# Fitting a helical minibinder to YhbY

Burying a nonpolar side chain releases water, but burying a polar group without a partner costs energy. The site considered here, on the bacterial ribosome assembly RNA-binding protein YhbY, posed both problems at once, with greasy side chains, charges and loop backbone lying side by side.

Target sequence: MAELTGAQRKYLRGMAHYLKPVVQVGKNGLTDAVVESIDEALDIHELIKVRISDPGGQKRELSHEIADRTGSAWVGMVGFVLTLYRQQADPEKRTIELPG

Starting sequence of the 74-residue binder: DELEELKEIVDEKGPKNKEKRKKFLRIVDKFRKEGEKKGMSPEEIFDELSAKYGTYFTNAVILLMMKYKKALNQ

The two are predicted to dock like this:
């Protein structure tokens, strides 16, 4: 959904540096239940990490599928840990303000 | 207790005024200093916090810390 500028992406990577993964995508892949878990985590934190535990050799393609299905922005991936951002729809619940 | 105050700030989605923001940053800085006395890296400090109080709580603290630390430090 969100098309991040380079500056915004860099800012989000810095904000995410110490975050711990809150959702894990296992060998069953991107099930509806996993998508719901990611949706809920994004609503709570806006910026999350997702661990891909069973890569199947296509971890980068899966990472973009995760972003597409959750309507989130693909921020970055280090090893098997994906960083996603999605702005909370309710302005009162937002915690992250992007630069620019 | 400092921990209870930190939990309240997280439950309220962050410090609501400058006084609570200063208190939040003071509590976080105290945790950092205590970890440094034990020779712990920032990652190890947050791992300990996550093990004690859960990953969602810890990530909320991290996000608030980064938000207000950046505003203070420029």
């Amino acid at each position: 959904m969100a098309e991040l500028t380079g500056a915004q992406r860099k800012y989000l990577r810095g904000m995410a540096h110490y975050l711990k993964p809150v959702v894990q995508v296992g060998k069953n892949g991107l099930t509806d239940a996993v998508v719901e878990s990611i949706d809920e985590a994004l609503d709570i934190h806006e910026l999350i990490k997702v661990r891909i535990s069973d890569p199947g050799g296509q971890k980068r393609e899966l990472s973009h599928e995760i972003a597409d299905r959750t309507g989130s922005a693909w921020v970055g991936m280090v090893g098997f840990v994906l960083t996603l951002y999605r702005q909370q729809a309710d302005p009162e619940k937002r915690t992250i303000e992007l630069p620019g | 207790d400092e921990l209870e105050e930190l939990k309240e700030i997280v439950d309220e989605k962050g410090p609501k005024n400058k006084e609570k923001r200063k208190k939040f940053l003071r509590i976080v800085d105290k945790f950092r200093k205590e970890g440094e006395k034990k020779g712990m890296s920032p990652e190890e400090i947050f791992d300990e916090l996550s093990a004690k109080y859960g990953t969602y709580f810890t990530n909320a603290v991290i996000l608030l810390m980064m938000k207000y630390k950046k505003a203070l430090n420029q």

The structures and effects on binding below were computed, so they are plausible guesses rather than measurements. Each mutant was made from the running best and compared with it, and every swap was in the binder.

## Phenylalanine in place of Asn59

Asn59, in the binder's fourth helix, lay against the target's Leu19 and hydrogen-bonded to its Lys20 backbone. The predicted verdict on this swap was severely detrimental. The mutant could not be placed reliably on the target, probably because a bulky ring cannot replace a small amide or supply its hydrogen bond.

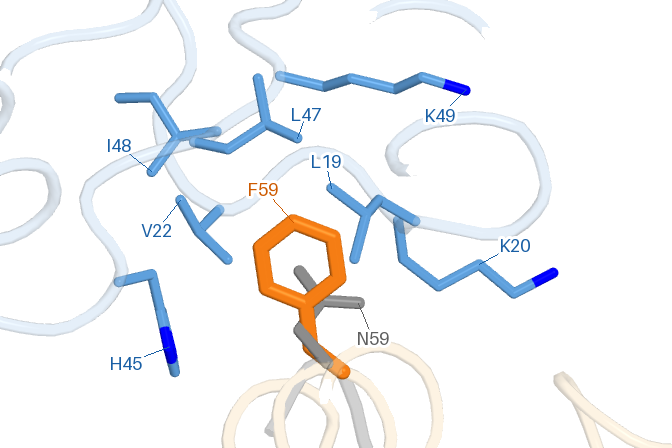
Phenylalanine in place of Asn59 (old side chain gray, new orange), laid onto the earlier pose near target residues including Leu19 and Lys20 (blue). Only one of the repeated predictions is pictured each time, with dashes for its possible hydrogen bonds; some don't hold up in repeat predictions, and the text doesn't count them.

## Lysine in place of Leu63

One helical turn along, Leu63 nestled against the target's Leu19, His45 and Leu47. With lysine there, predicted binding turned sharply downward. No dependable binding arrangement emerged, plausibly because a charge would have to shed water to enter this largely nonpolar patch.

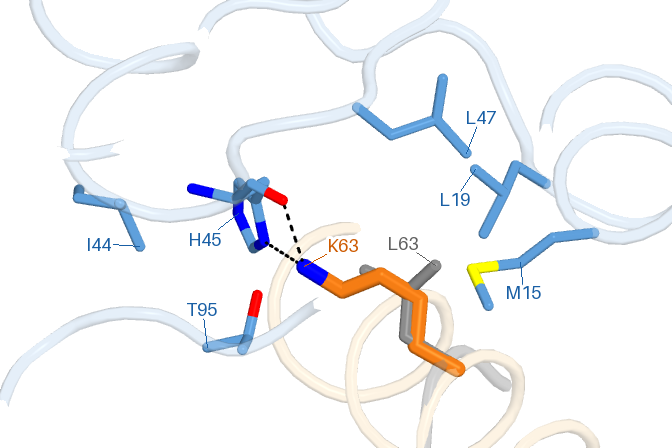
Lysine in place of Leu63, with target residues including Leu19, His45 and Leu47.

## Glutamate in place of Lys70

Lys70, in the loop after the fourth helix, rested on the target's Tyr11. The mutant's predicted affinity stayed level with the running best. Glutamate found no lasting partner, suggesting that the Tyr11 contact had contributed little. Lysine was retained.

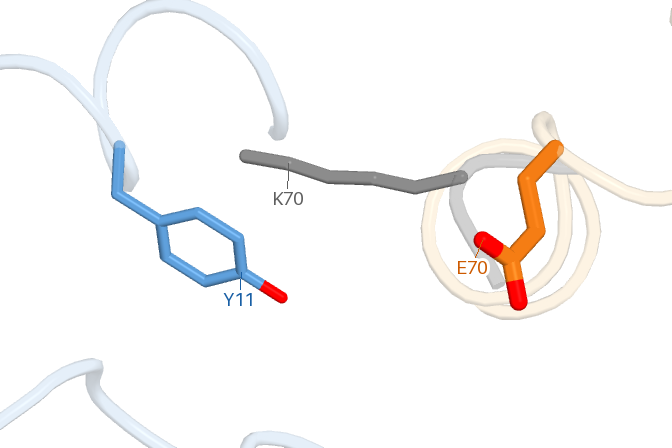
Glutamate in place of Lys70, with the target's Tyr11.

## Methionine in place of Ile62, isoleucine in place of Met66 and Lys67

In the fourth helix, Ile62 covered the target's Tyr18 and Leu19, Met66 met its Met15, and Lys67 grazed its Met15 and Thr95. Together, the swaps were predicted to be highly detrimental.

Positions 62 and 66 kept their partners, Ile67 settled more closely against Met15 and Thr95, and the binder's Thr55 reached the target's Val22. However, the binder's Pro42 and Glu43 left Tyr18, and its Leu63 left His45. Better packing in one place may have disturbed the fit elsewhere, though no single swap could be blamed.

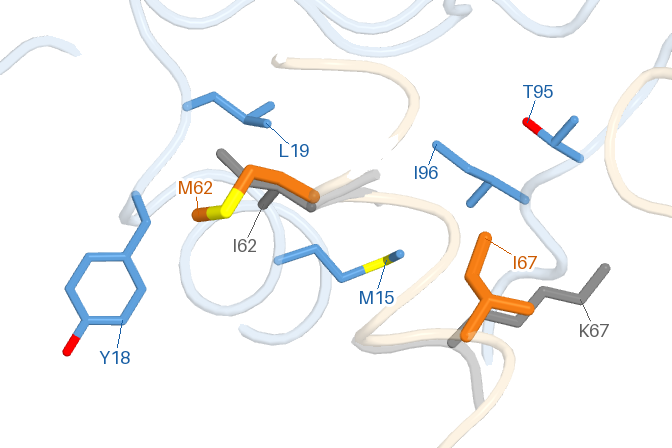
Methionine in place of Ile62 and isoleucine in place of Lys67, with target residues including Met15, Tyr18, Leu19 and Thr95.

## Lysine in place of Pro42, glutamate in place of Tyr53, proline in place of Thr55

In the third helix, Pro42 touched the target's Tyr18, while Tyr53 had no regular partner on the target. Thr55, early in the fourth helix, leaned on the target's Lys20. Predicted binding moved upward, and this mutant became the running best.

Lys42 still met Tyr18, Glu53 stayed clear of the target, and Pro55 lay against the target's Val22. Proline suits the start of a helix and offers a nonpolar ring to valine, which may have helped, but the credit belonged to the three swaps jointly.

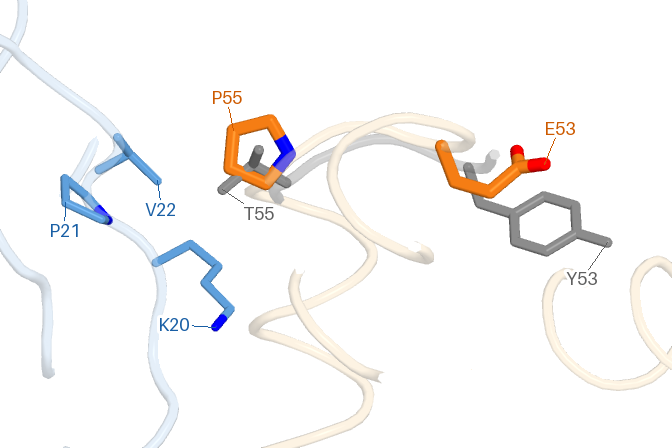
Proline in place of Thr55 and glutamate in place of Tyr53, with the target's Lys20, Pro21 and Val22.

## Serine in place of Ala60

Ala60, in the fourth helix, only brushed the target's His45. Predicted affinity held about level, and alanine stayed. Serine hydrogen-bonded to His45, and the binder's Asn59 moved against the target's Lys20. The new bond perhaps merely replaced one with water.

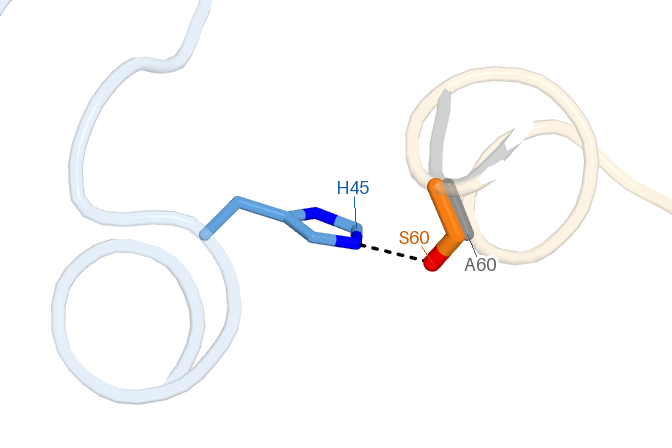
Serine in place of Ala60, with the target's His45.

## Threonine in place of Met66

Met66, late in the fourth helix, lay on the target's Met15. The swap was judged detrimental to predicted binding. Threonine still touched Met15, and the binder's Asn59 gained contact with the target's Lys20. A short side chain branched near the backbone probably covered Met15 less well and suited the helix poorly.

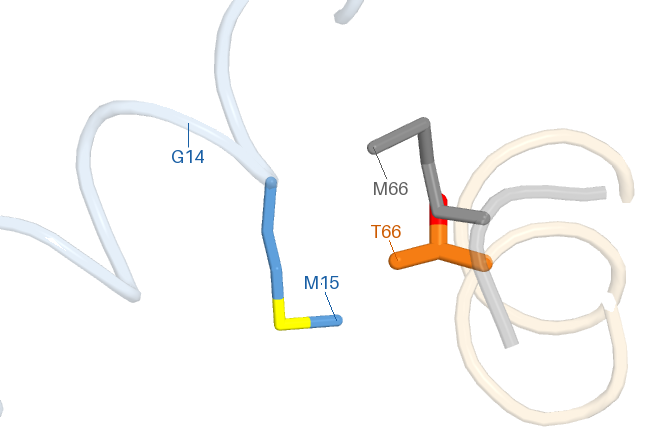
Threonine in place of Met66, with the target's Gly14 and Met15.

## Histidine in place of Met66

The same methionine, still resting on the target's Met15, was next replaced by histidine. Predicted binding went up, making this mutant the running best.

His66 kept the packing and added a hydrogen bond to the Met15 backbone, while the binder's Leu63 also reached Met15. The ring apparently combined a broad packing surface with a polar nitrogen at a distance that threonine's hydroxyl could not span.

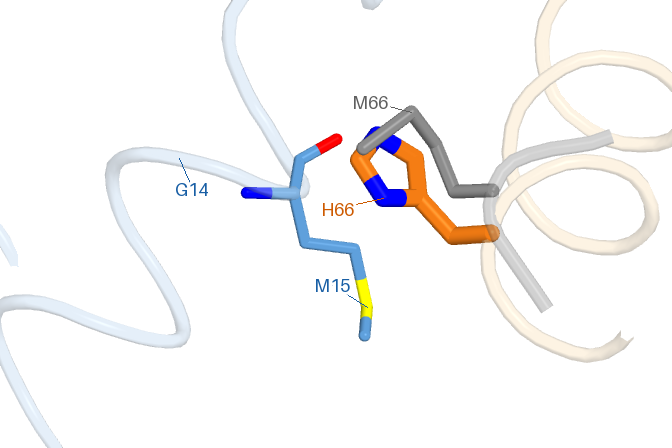
Histidine in place of Met66, with the target's Gly14 and Met15.

## Lysine in place of Glu43, alanine in place of Asp47, leucine in place of Ile62

In the third helix, Glu43 touched the target's Tyr18 and Asp47 formed a salt bridge with its Lys20. Ile62 covered the target's Tyr18 and Leu19. Predicted affinity fell far below the running best.

Lys43 and Leu62 kept those partners, but Ala47 hardly reached Lys20, and the binder's Phe46 left Tyr18. The binder's Tyr56 and His66 picked up the target's His45 and Tyr11, respectively. Losing negative charge near Lys20 was a likely cause, though it was not tested alone.

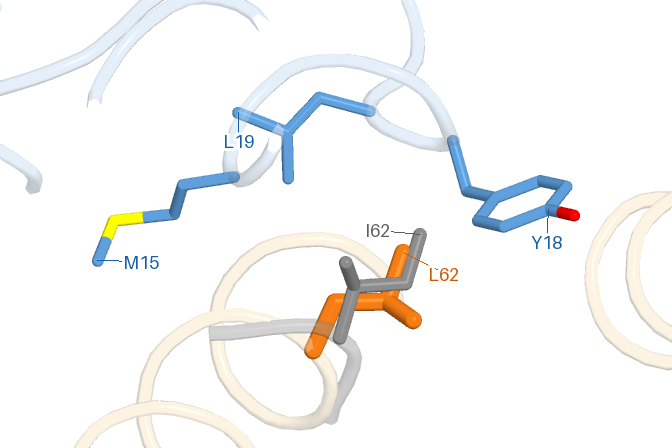
Leucine in place of Ile62, with the target's Met15, Tyr18 and Leu19.

## Isoleucine in place of Asp47, glutamine in place of Pro55, methionine in place of His66

Asp47 paired with the target's Lys20, Pro55 lay on its Val22, and His66 packed and hydrogen-bonded at its Met15. The predicted verdict was strongly detrimental.

The binder shifted on the target. Ile47 had no stable partner, Gln55 turned to Lys20, and Met66 touched Met15 and Tyr18 without the hydrogen bond. The binder's Lys42 and Phe46 lost Tyr18 and its Leu63 lost Met15, while new contacts formed with the target's Ile44, His45 and Thr95. The missing polar links may have been holding the binder in register.

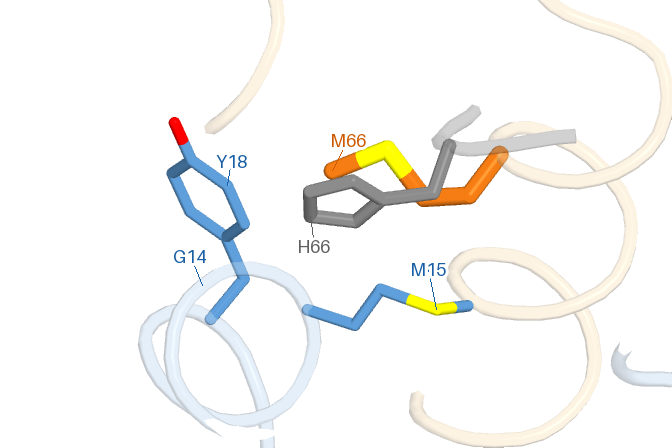
Methionine in place of His66, with the target's Gly14, Met15 and Tyr18.

## Arginine in place of Lys13

Lys13, in a binder loop, had no persistent contact with the target. Predicted binding moved downward. Yet arginine hydrogen-bonded to the target's Ile44 backbone, the binder's Lys67 reached the target's Arg94 backbone and Thr95, and its Tyr56 met His45. These added contacts did not explain the decline.

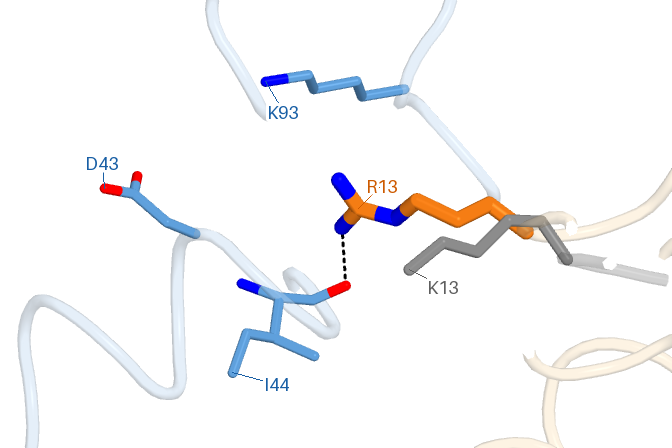
Arginine in place of Lys13, with the target's Asp43, Ile44 and Lys93.

## Aspartate in place of Glu43, lysine in place of Pro55 and Asn59

Glu43 touched the target's Tyr18, Pro55 its Val22, and Asn59 its Leu19 and Lys20 backbone. Against the running best, modelled affinity dropped steeply. The mutant's position on the target was uncertain. Added positive charge near Lys20 and loss of the asparagine's fit were both plausible causes.

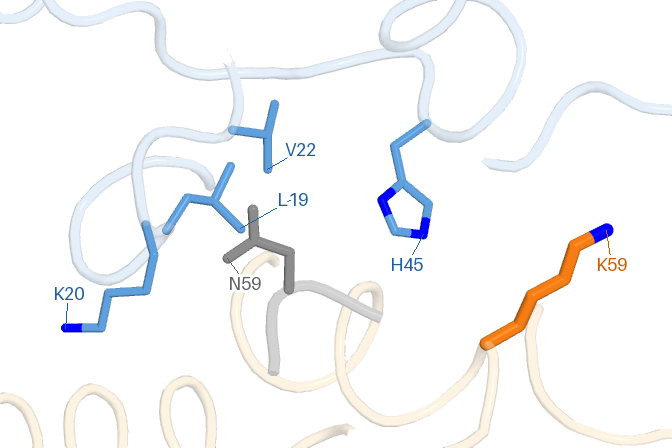
Lysine in place of Asn59, laid onto the earlier pose with the target's Leu19, Lys20, Val22 and His45.

## Phenylalanine in place of Tyr56, glutamine in place of Asn59, methionine in place of Leu63

Tyr56, in the fourth helix, lay against the target's Val22, Ala41 and Ile44. Asn59 held the target's Leu19 and Lys20 backbone, and Leu63 met its Met15, Leu19 and His45. The combination was predicted to be very harmful.

No trustworthy complex formed in the model, although each swap was chemically conservative. Glutamine keeps the amide but lengthens its reach, so exact geometry may matter at position 59. The other two swaps could also have been responsible.

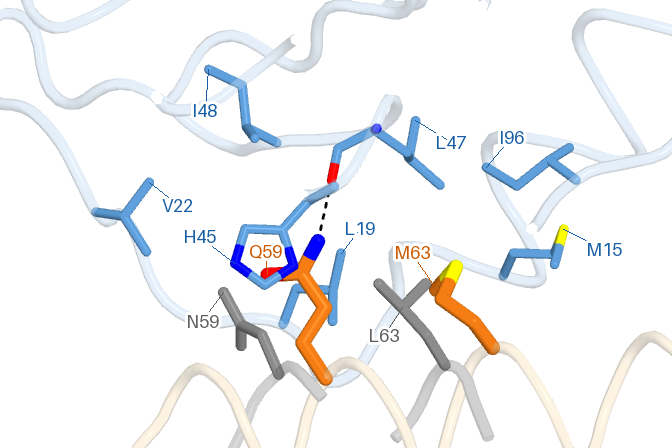
Methionine in place of Leu63 and glutamine in place of Asn59, with target residues including Met15, Leu19, Val22 and His45.

## Phenylalanine in place of Tyr68

Tyr68, late in the fourth helix, did not engage the target. Removing its hydroxyl sent predicted binding downward. Phenylalanine also stayed off the target, and the binder's Tyr56 gained the target's His45, so the contacts left the loss unexplained.

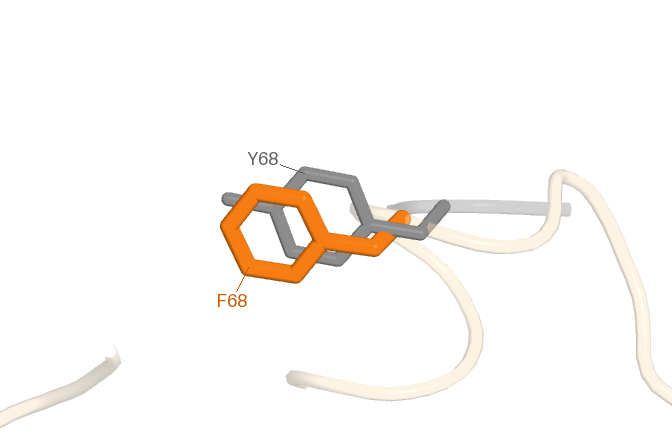
Phenylalanine in place of Tyr68, with no target residue close enough to be drawn.

## Tyrosine in place of Phe46

Phe46, in the third helix, pressed against the target's Tyr18. Predicted affinity stayed about level, and phenylalanine was kept. Tyrosine made the same contact, suggesting that the ring did the work and the hydroxyl was simply tolerated.

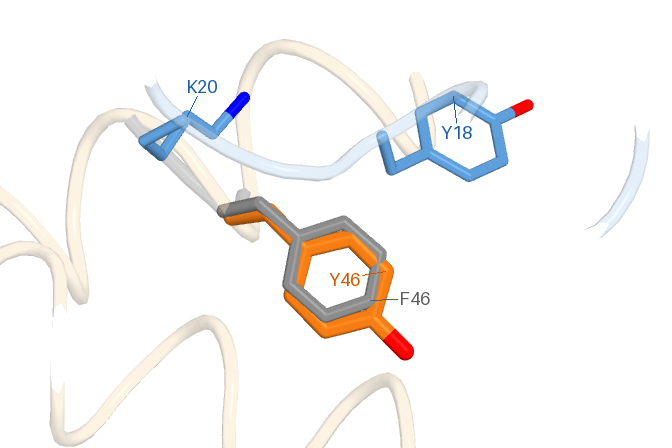
Tyrosine in place of Phe46, with the target's Tyr18 and Lys20.

## Proline in place of Gly14

The binder's Gly14 sat in a loop with no lasting target contact. The predicted verdict was detrimental. Proline just grazed the target's Glu92, and the binder's Tyr56 gained the target's His45. These contacts offered no clear cause, though proline may have restricted a loop that needed glycine's freedom.

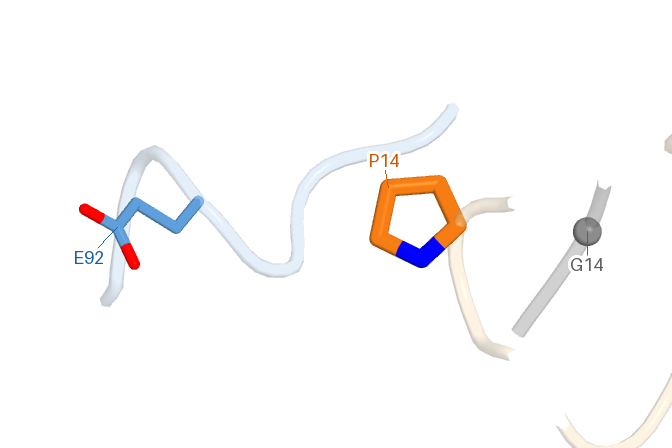
Proline in place of Gly14 near the target's Glu92, with the earlier binder laid onto the new pose.

## The resulting design

The overall best carried lysine in place of Pro42, glutamate in place of Tyr53, proline in place of Thr55 and histidine in place of Met66. Its interface was modelled with confidence, and its predicted binding far exceeded that of the starting design.

Final sequence: DELEELKEIVDEKGPKNKEKRKKFLRIVDKFRKEGEKKGMSKEEIFDELSAKEGPYFTNAVILLMHKYKKALNQ

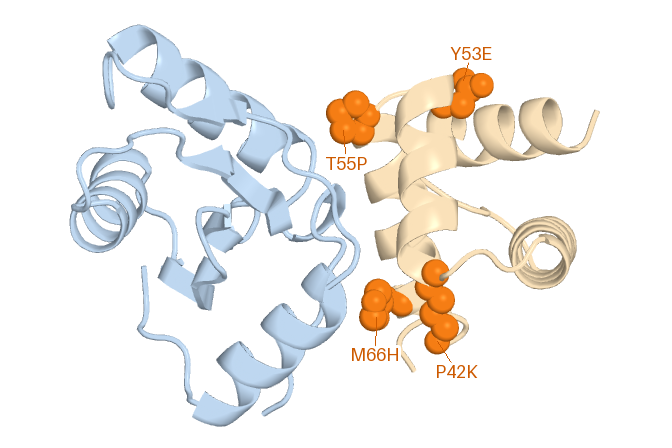
The whole final complex, with the target pale blue, the binder pale orange and side chains that differ from the start as orange spheres.

## What the target wants from a binder

The predictions favored close packing over the target's Met15, Tyr18, Leu19 and Val22, secured by a few polar links. At the centre, the binder needed a compact amide at position 59 for the Lys20 backbone and nonpolar leucine at 63. Position 66 did best with histidine, which both covered Met15 and bonded to its backbone.

Around that centre, the favored design kept an acid at 47 for Lys20, an aromatic ring at 46 and isoleucine at 62 for Tyr18, and Pro55 and Tyr56 for Val22. Except for position 46, these were changed only in combination, so their individual roles were less certain.

The predictions argued against a bulky ring at 59, a positive charge at 63, a short branched side chain at 66, and combinations that removed Asp47. Extra contacts at the rim did not reliably help, and even residues off the interface, such as the binder's Gly14 and Tyr68, could not be assumed free to change.